# Design review: a nanobody against a Sphingomonas PEP-CTERM protein

The target was a PEP-CTERM sorting domain-containing protein from Sphingomonas sp. ID1715.

Target sequence: MVSGFVVYETEGVAQPNNTYFLSYYGLVKSGELNVDGYKVTWGAGTRLTTSDGEPAYGTKLIDRFIVDAFEGGDALNGLPFRDGFLNWQDNEGQSIRGGDLPITQAHIDSYRDGVRGAIDWGLSNDAANRVTFELTRVTLSPAVPEPATWALMISGFGLLGATARRRLSLPSRV

Starting nanobody: EVQLVESGGGVVQPGGSLRLSCVASRIDFSIATMAWYRQTPGNQRDWLATIIVDGNTNYADSVKGRFTVSRDNAKNTVYLQMNSLRPEDTALYYCRDEMNHYWGQGTLVTVSS

Predicted complex (target, then binder):
Amino acid sequence: MVSGFVVYETEGVAQPNNTYFLSYYGLVKSGELNVDGYKVTWGAGTRLTTSDGEPAYGTKLIDRFIVDAFEGGDALNGLPFRDGFLNWQDNEGQSIRGGDLPITQAHIDSYRDGVRGAIDWGLSNDAANRVTFELTRVTLSPAVPEPATWALMISGFGLLGATARRRLSLPSRV
Amino acid sequence: EVQLVESGGGVVQPGGSLRLSCVASRIDFSIATMAWYRQTPGNQRDWLATIIVDGNTNYADSVKGRFTVSRDNAKNTVYLQMNSLRPEDTALYYCRDEMNHYWGQGTLVTVSS
């Protein structure tokens, strides 16, 4: 079971990471990612990134929308939290308003290859230290009475494919 | 498993230079987007520089003109050349595979007199 939300403003100054990437800092007002009871809390340190026509895998051009944070989670089974992210992707490079932060349901839905996410722990890239999931429902709406503020309500049943990796997820306490 | 191994960190005086290396294994490095980040105690990791598959690069304003990212696909290695180092550049430096969100373990750079 995966659930969560991200509340963000869309009026801010992008910091380009390269020709194709725009990153936004300080726009996330609140958020949470919950994977089977494990929580990542998102705040102003959470980064939003868009890519528009990013070269990948030879000549393929793709679009992405990414939410990620390098903090906000507790250690799990003695392994420190390392990274938590959501990645929306369109492998045809045809997302609506590619470099902009999403403000309509049609925009978020235009990432036709869906959204995947992961949480990583520890100091190594061992696959046993990563839980991956796919979201099955994403809803974008105005979050508060203030203009230019939006909420992504996310939920999913990342049930398939993650079961073997969950052996690292929770200590058996008491 | 994917491994990203940084090296080249150390202690250097202000105004000095260091070259960091990150050797990648178990990834298709020739199509990877690679980046450098740094972290000081009590703060999140900050992006510094990116190099993508077509050789395009970009830099954070705080390091532009002083740091240069480059890659050698034959050696599966990304580099960060750091010049005109300042005490505020003291940090743990990480390389990252941006597409797959994999991290190295970091290499420590200390700039002090």
């Amino acid at each position: 079971m995966v659930s969560g939300f991200v509340v963000y403003e869309t009026e801010g100054v992008a910091q380009p990471n390269n020709t194709y990437f725009l990153s936004y800092y300080g726009l996330v007002k609140s958020g949470e990612l919950n994977v089977d009871g494990y929580k990542v809390t998102w705040g102003a340190g959470t980064r939003l990134t868009t890519s528009d026509g990013e070269p990948a895998y030879g000549t393929k051009l793709i679009d992405r929308f990414i939410v990620d944070a390098f903090e906000g989670g507790d250690a799990l089974n003695g392994l420190p939290f390392r990274d938590g992210f959501l990645n929306w992707q369109d492998n045809e490079g045809q997302s609506i308003r590619g470099g902009d932060l999403p403000i309509t349901q049609a925009h978020i839905d235009s990432y036709r290859d869906g959204v995947r996410g992961a949480i990583d722990w520890g100091l190594s890239n061992d696959a046993a230290n990563r839980v991956t999931f796919e979201l099955t429902r994403v809803t974008l709406s105005p979050a508060v009475p203030e203009p230019a503020t939006w909420a992504l309500m996310i939920s999913g049943f990342g049930l398939l494919g993650a079961t073997a990796r969950r052996r690292l997820s929770l200590p058996s306490r008491v | 498993e994917v491994q990203l191994v940084e090296s080249g960190g150390g202690v250097v005086q202000p105004g000095g230079s260091l070259r960091l290396s990150c050797v990648a294994s178990r990834i298709d490095f020739s199509i990877a987007t690679m980046a450098w980040y740094r972290q000081t105690p009590g703060n999140q990791r900050d992006w510094l520089a990116t190099i993508i598959v077509d050789g395009n690069t970009n830099y954070a304003d705080s390091v532009k003109g002083r740091f240069t990212v480059s890659r050698d696909n034959a050696k599966n290695t990304v580099y960060l050349q750091m010049n005109s180092l300042r005490p505020e550049d003291t940090a743990l430096y990480y390389c990252r595979d941006e597409m797959n969100h994999y991290w190295g373990q970091g290499t420590l750079v200390t700039v002090s007199s």

Every structure and binding outcome here was predicted from a modelled interface, not measured.

## Variant 1: I52→Q/V53→I/D54→N/N58→I

These changes lay in the binder's CDR2. I52 had rested against target Y20 and P55, and V53 against P55. Binder D54 had hydrogen-bonded to target Y20, and N58 to the backbone of target P16 and N17.

The variant ranked worse than the starting design, which remained the parent sequence. Binder Q52 lost target P55, N54 only grazed the surface, and I58 packed without hydrogen bonding. Losing polar bonds plausibly contributed, though no change was isolated.

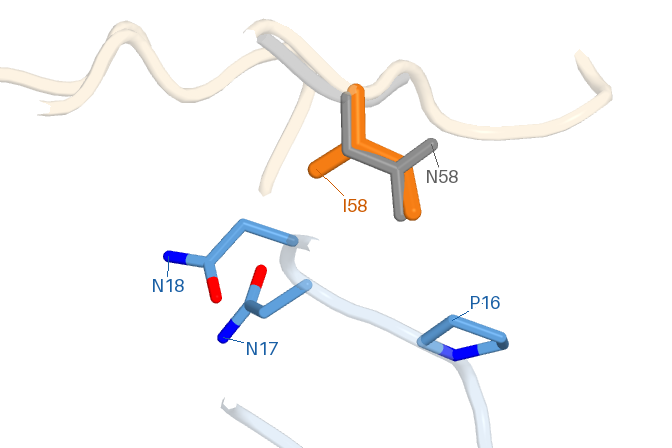
N58→I beside target P16, N17 and N18, with the old side chain gray, the new one orange and target residues blue. Throughout, dashed lines are the polar contacts of just the one model drawn; the text counts only contacts that most of the models share.

## Variant 2: N56→W/N100→S/H101→F/Y102→S

Binder N56 had hydrogen-bonded to target T19. In CDR3, N100 and H101 had bonded through their backbones to target R130, while H101 lay against target F85 and Y102 against target N125.

The combination was computed to be unfavorable and was dropped. Both backbone bonds survived, and binder F101 reached target I66, F85 and N87, but W56 and S102 made little contact. Those losses may have outweighed the added packing.

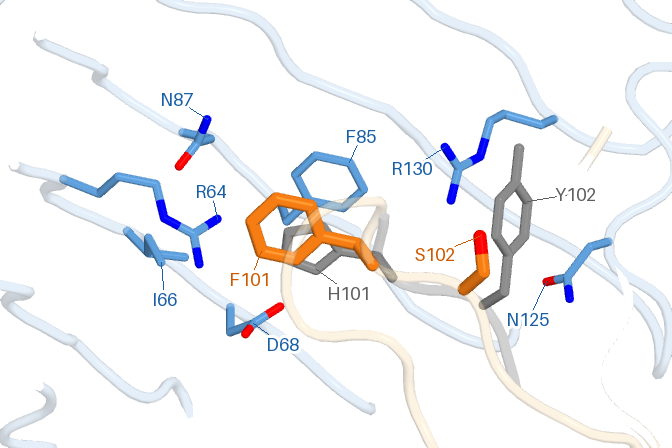
H101→F/Y102→S with target I66, F85, N87, N125 and R130.

## Variant 3: I31→L/R96→D/N100→E/Y102→Q

In CDR1, I31 had touched target Y57. In CDR3, R96 had formed salt bridges with target D68 and D83, while N100 and Y102 met target R130 and N125, respectively.

This set was predicted to be very harmful, and the parent sequence stayed. No reliable binding pose emerged. Repulsion between binder D96 and the target's aspartates was a reasonable suspect, but the other changes could have contributed.

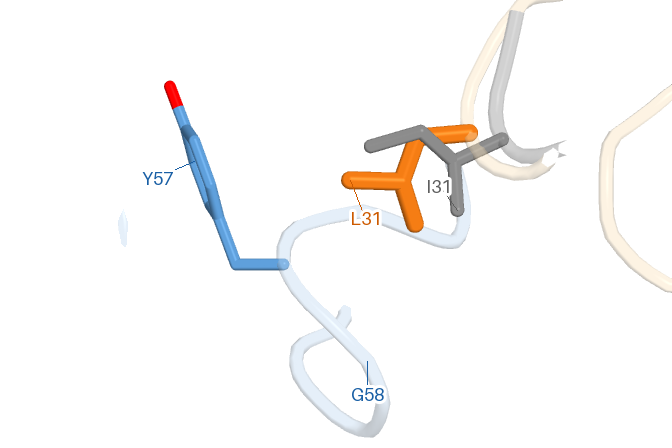
I31→L with target Y57 and G58.

## Variant 4: R96→K

Binder R96 alone was replaced. Besides pairing with target D68 and D83, it had leaned on target F70, close to the like-charged target R47.

The change was predicted to be harmless but offered no gain, so it was not kept. Lysine retained the D68 salt bridge without the D83 and F70 contacts, suggesting that positive charge mattered more than arginine's shape.

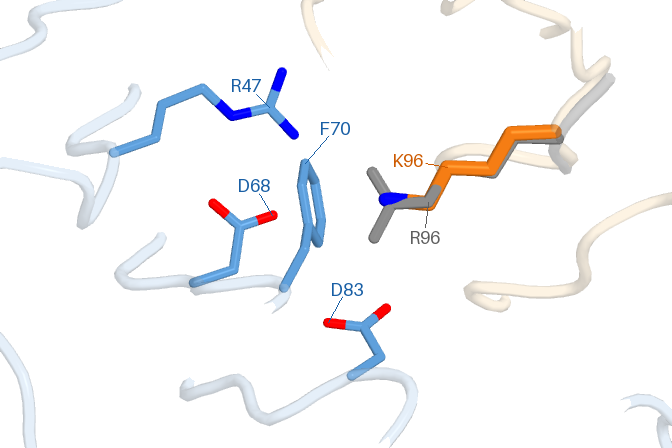
R96→K among target R47, D68, F70 and D83.

## Variant 5: T33→K/E98→D

T33 in CDR1 had only brushed target E54, and E98 in CDR3 had made marginal contact with target R47 and R64.

The modelled interaction got weaker, and both changes were discarded. Binder K33 gained a salt bridge to target E54 and packing against F21, while the backbone of binder D98 bonded to target R64. However, the lysine also approached R64, and that repulsion may have offset the new ion pair.

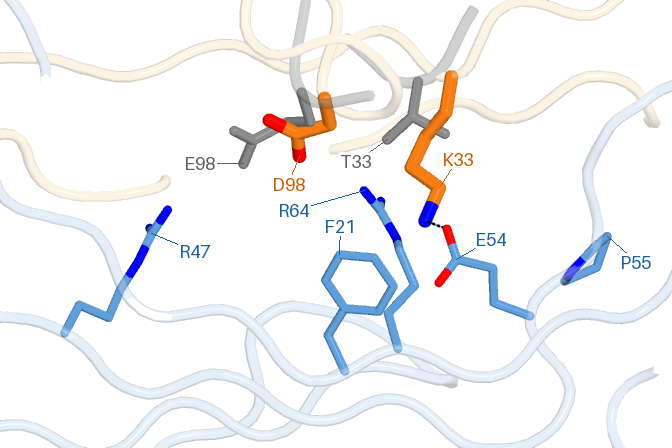
T33→K/E98→D with target F21, R47, E54 and R64.

## Variant 6: I31→S/I52→V/N100→D/H101→R

Binder I31 had contacted target Y57, and I52 had contacted target Y20 and P55. The backbones of N100 and H101 had held target R130, with the histidine against target F85.

The variant ranked about level with the parent sequence and was not adopted. Binder S31 hydrogen-bonded to the backbone of target G58, while V52, D100 and R101 preserved the earlier contacts. Backbone bonds can survive side-chain replacement, which probably explained some of this tolerance.

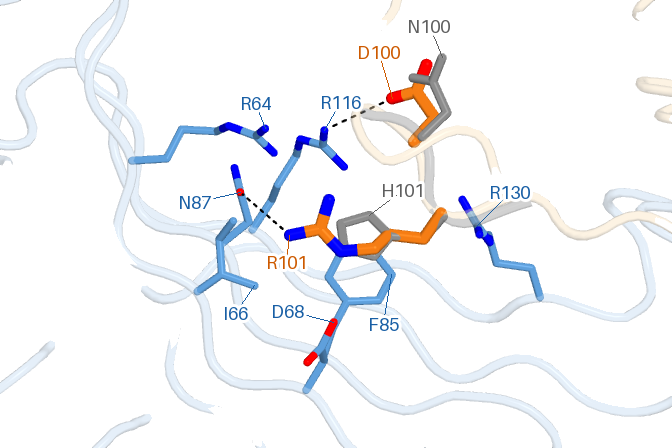
N100→D/H101→R with target I66, D68, F85 and R130.

## Variant 7: T50→S/D54→F/E98→D/Y102→F

Binder T50, in CDR2, had skimmed target N17 and N18, as E98 had skimmed target R47 and R64. Binder D54 had bonded to target Y20, and Y102 had rested on target N125.

These changes were expected to reduce affinity sharply and were rejected. The nanobody could not be placed with confidence, so contacts offered no explanation. Phenylalanine's inability to replace the D54 hydrogen bond was one possibility.

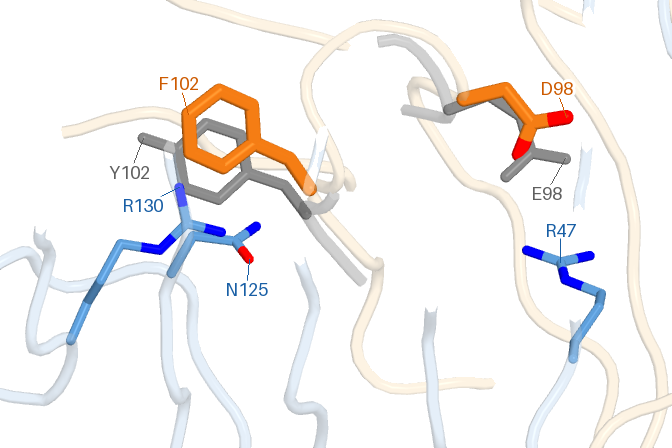
E98→D/Y102→F with target R47, N125 and R130.

## Variant 8: I31→S/N58→D

Binder I31 had lain against target Y57. N58 had hydrogen-bonded to the backbone of target P16 and N17 and packed against N17 and N18.

The pair was computed to be favorable and entered the parent sequence. S31 had no stable contact, while D58 kept the bond to target N17 and packed against P16. Elsewhere, binder W47 met target Y25, T50 met target P16, and D61 bonded to target Q15. Closer seating around CDR2 may have helped, although neither change was tested alone.

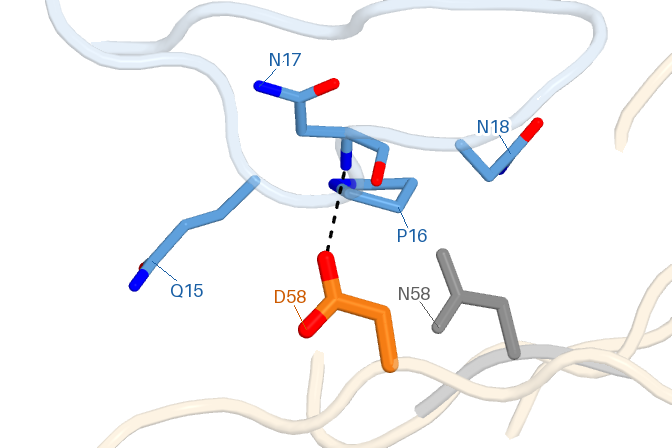
N58→D beside target Q15, P16, N17 and N18.

## Variant 9: T50→P/R96→K

In the updated parent sequence, binder T50 had touched target P16 and F21, and R96 had engaged target D83 and F70.

Predicted binding was essentially unchanged, and neither change was retained. Binder P50 merely grazed target N18, and K96 paired with target D68. New packing of binder S31 on target Y57 and N56 on target Y20 perhaps balanced the lost contacts.

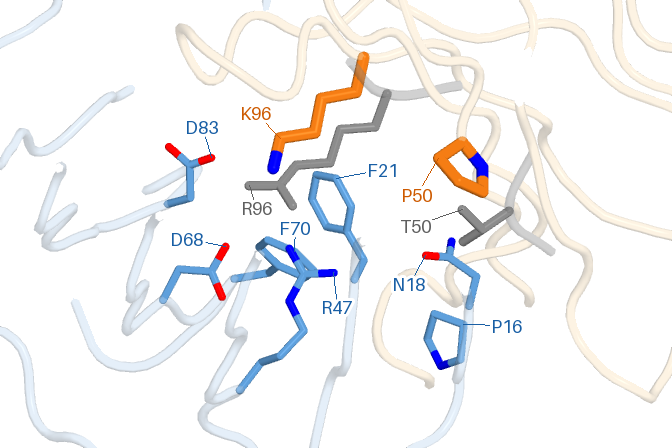
T50→P/R96→K with target P16, N18, F21, D68 and D83.

## Variant 10: S31→T/T33→E/E98→G/Y102→N

Binder S31 had lacked a steady partner, T33 had packed against target F21, E98 had formed a salt bridge with target R47, and Y102 had touched target N125.

The variant ranked far worse and was set aside, with no dependable pose to inspect. Glycine could not keep the salt bridge, and binder E33 may have been repelled by target E54, but the cause remained unresolved.

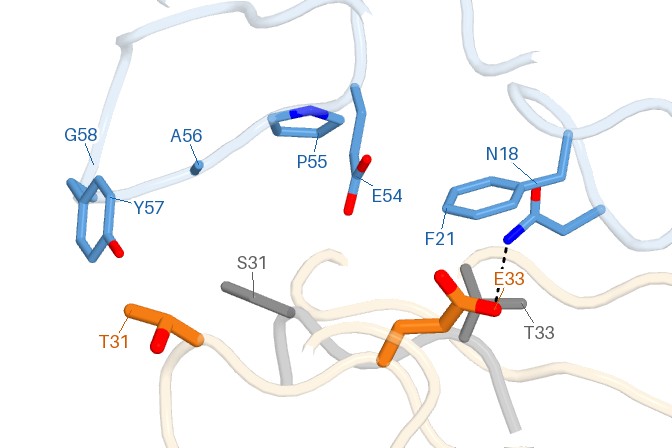
S31→T/T33→E with target F21, E54, P55 and Y57.

## Variant 11: D28→Q

D28 in the binder's CDR1 had scarcely reached target Y57.

This single change was expected to enhance affinity and was carried forward. Q28 both hydrogen-bonded to and packed against the tyrosine, and binder N56 gained contacts with target N18. The longer, neutral amide probably suited the aromatic side chain better than a short carboxylate did.

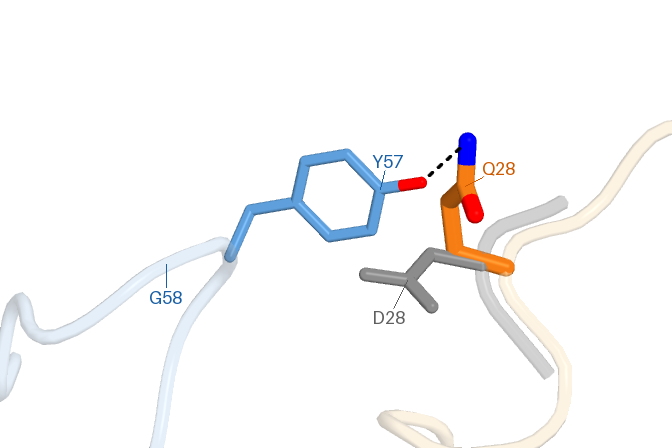
D28→Q with target Y57 and G58.

## Variant 12: R96→S

Binder R96 had bridged target D68 and D83 while resting on F70.

With serine, the modelled interaction became much weaker, so arginine stayed. S96 made no lasting contact, and hydrogen bonds gained by binder D54 and H101 did not compensate. Given lysine's earlier tolerance, the site appeared to need a long, positive side chain.

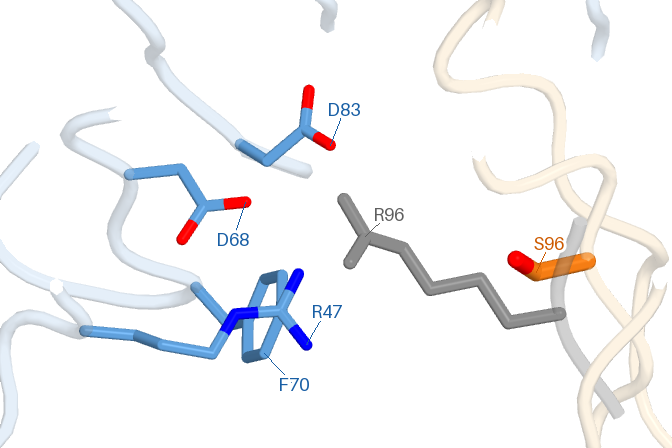
R96→S among target R47, D68, F70 and D83.

## Variant 13: T57→S/H101→E

T57 in CDR2 had lightly touched target N18, and H101 in CDR3 had sat against target F85.

The pair was computed to be strongly unfavorable and was dropped. No trustworthy pose was found. Glutamate was the likelier cause, since it would bring negative charge toward target F85 and nearby aspartates, where arginine had been tolerated in variant 6. The conservative T57→S could not be excluded.

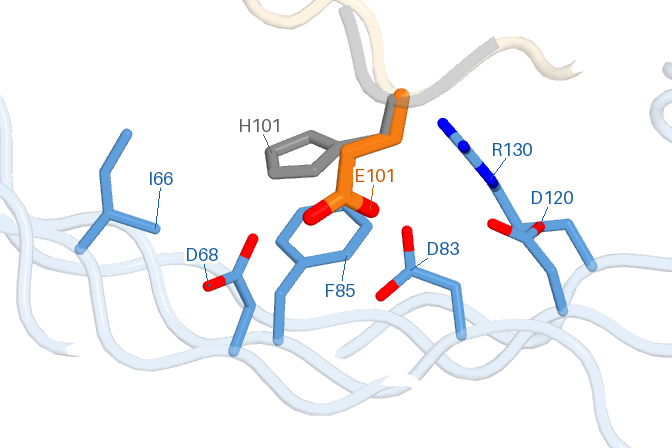
H101→E laid onto the parent sequence's pose, with target I66, D68, D83, F85 and D120.

## Variant 14: F29→A/A32→V/D54→N/N56→V

F29 and A32 in CDR1 had made no consistent target contact. In CDR2, D54 had only grazed target T19, while N56 had hydrogen-bonded to and packed against target N18.

Together the changes were predicted to be helpful, and they joined the parent sequence. Binder V32 and S31 packed against target Y57, with S31 adding a backbone-to-backbone bond. Binder N54 bonded to target Y20 and packed against it and P55, V56 also met Y20, and T33 bonded to target E54. Better coverage of both tyrosines probably outweighed packing lost by binder Q28, W47 and T50, though no single change could be credited.

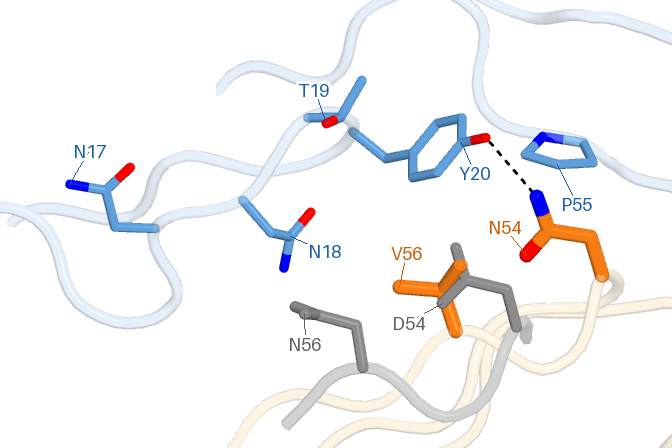
D54→N/N56→V with target N18, T19, Y20 and P55.

## Variant 15: R96→H

In this parent sequence, binder R96 had still paired with target D68 and D83 and touched F70.

Histidine ranked far worse and was not kept. It made only glancing contact with target R47, and binder S31 and V2 lost their bonds to target Y57 and N125, respectively. Being shorter and mostly neutral, histidine presumably could not satisfy the aspartates as arginine or lysine had.

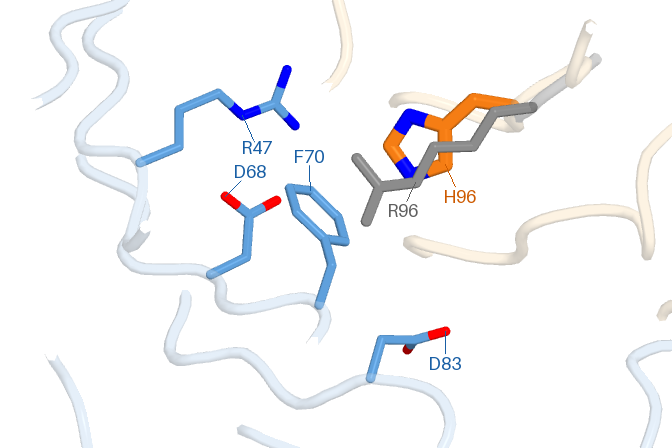
R96→H among target R47, D68, F70 and D83.

## The final design and what the predictions favored

The best design was variant 14, carrying D28→Q/F29→A/I31→S/A32→V/D54→N/N56→V/N58→D. It ranked far better than the start, with a confidently predicted interface.

Final sequence: EVQLVESGGGVVQPGGSLRLSCVASRIQASSVTMAWYRQTPGNQRDWLATIIVNGVTDYADSVKGRFTVSRDNAKNTVYLQMNSLRPEDTALYYCRDEMNHYWGQGTLVTVSS

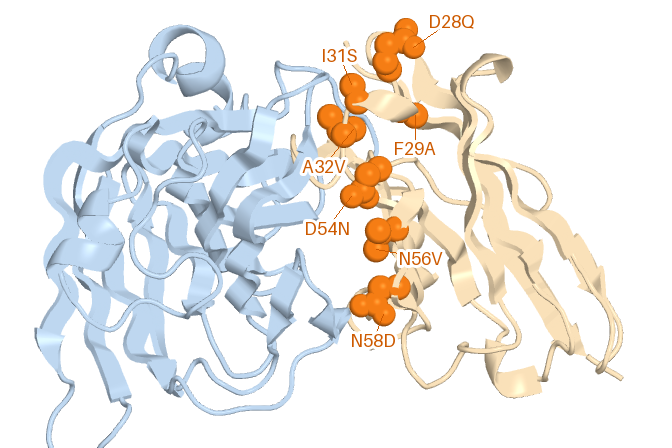
The final complex, with the target pale blue, the binder pale orange and side chains that differ from the start as orange spheres.

The predictions most clearly favored a long, positive side chain at binder position 96, facing target D68 and D83. Nearby in the final model, binder E98 paired with target R47, H101 covered target I66 and F85, and Y102 lay against target N125 and R130. The binder's framework residues Y37, R45 and W103 gathered around target F70, but were never varied.

The predicted gains came from CDR1 and CDR2. Near target Y57, they favored glutamine at binder position 28 and, within combinations, serine at 31 and valine at 32. Around target Y20 and P55, the preferred design offered aliphatic side chains at 52, 53 and 56 and a hydrogen-bonding amide at 54. At 58, it kept a short polar group bonded to the backbone of target N17.

The predictions argued against short or uncharged residues at binder position 96. Less certainly, because these changes came only in combinations, they disfavored charge at 33, an acid at 96 or 101, and replacement of E98 or Y102.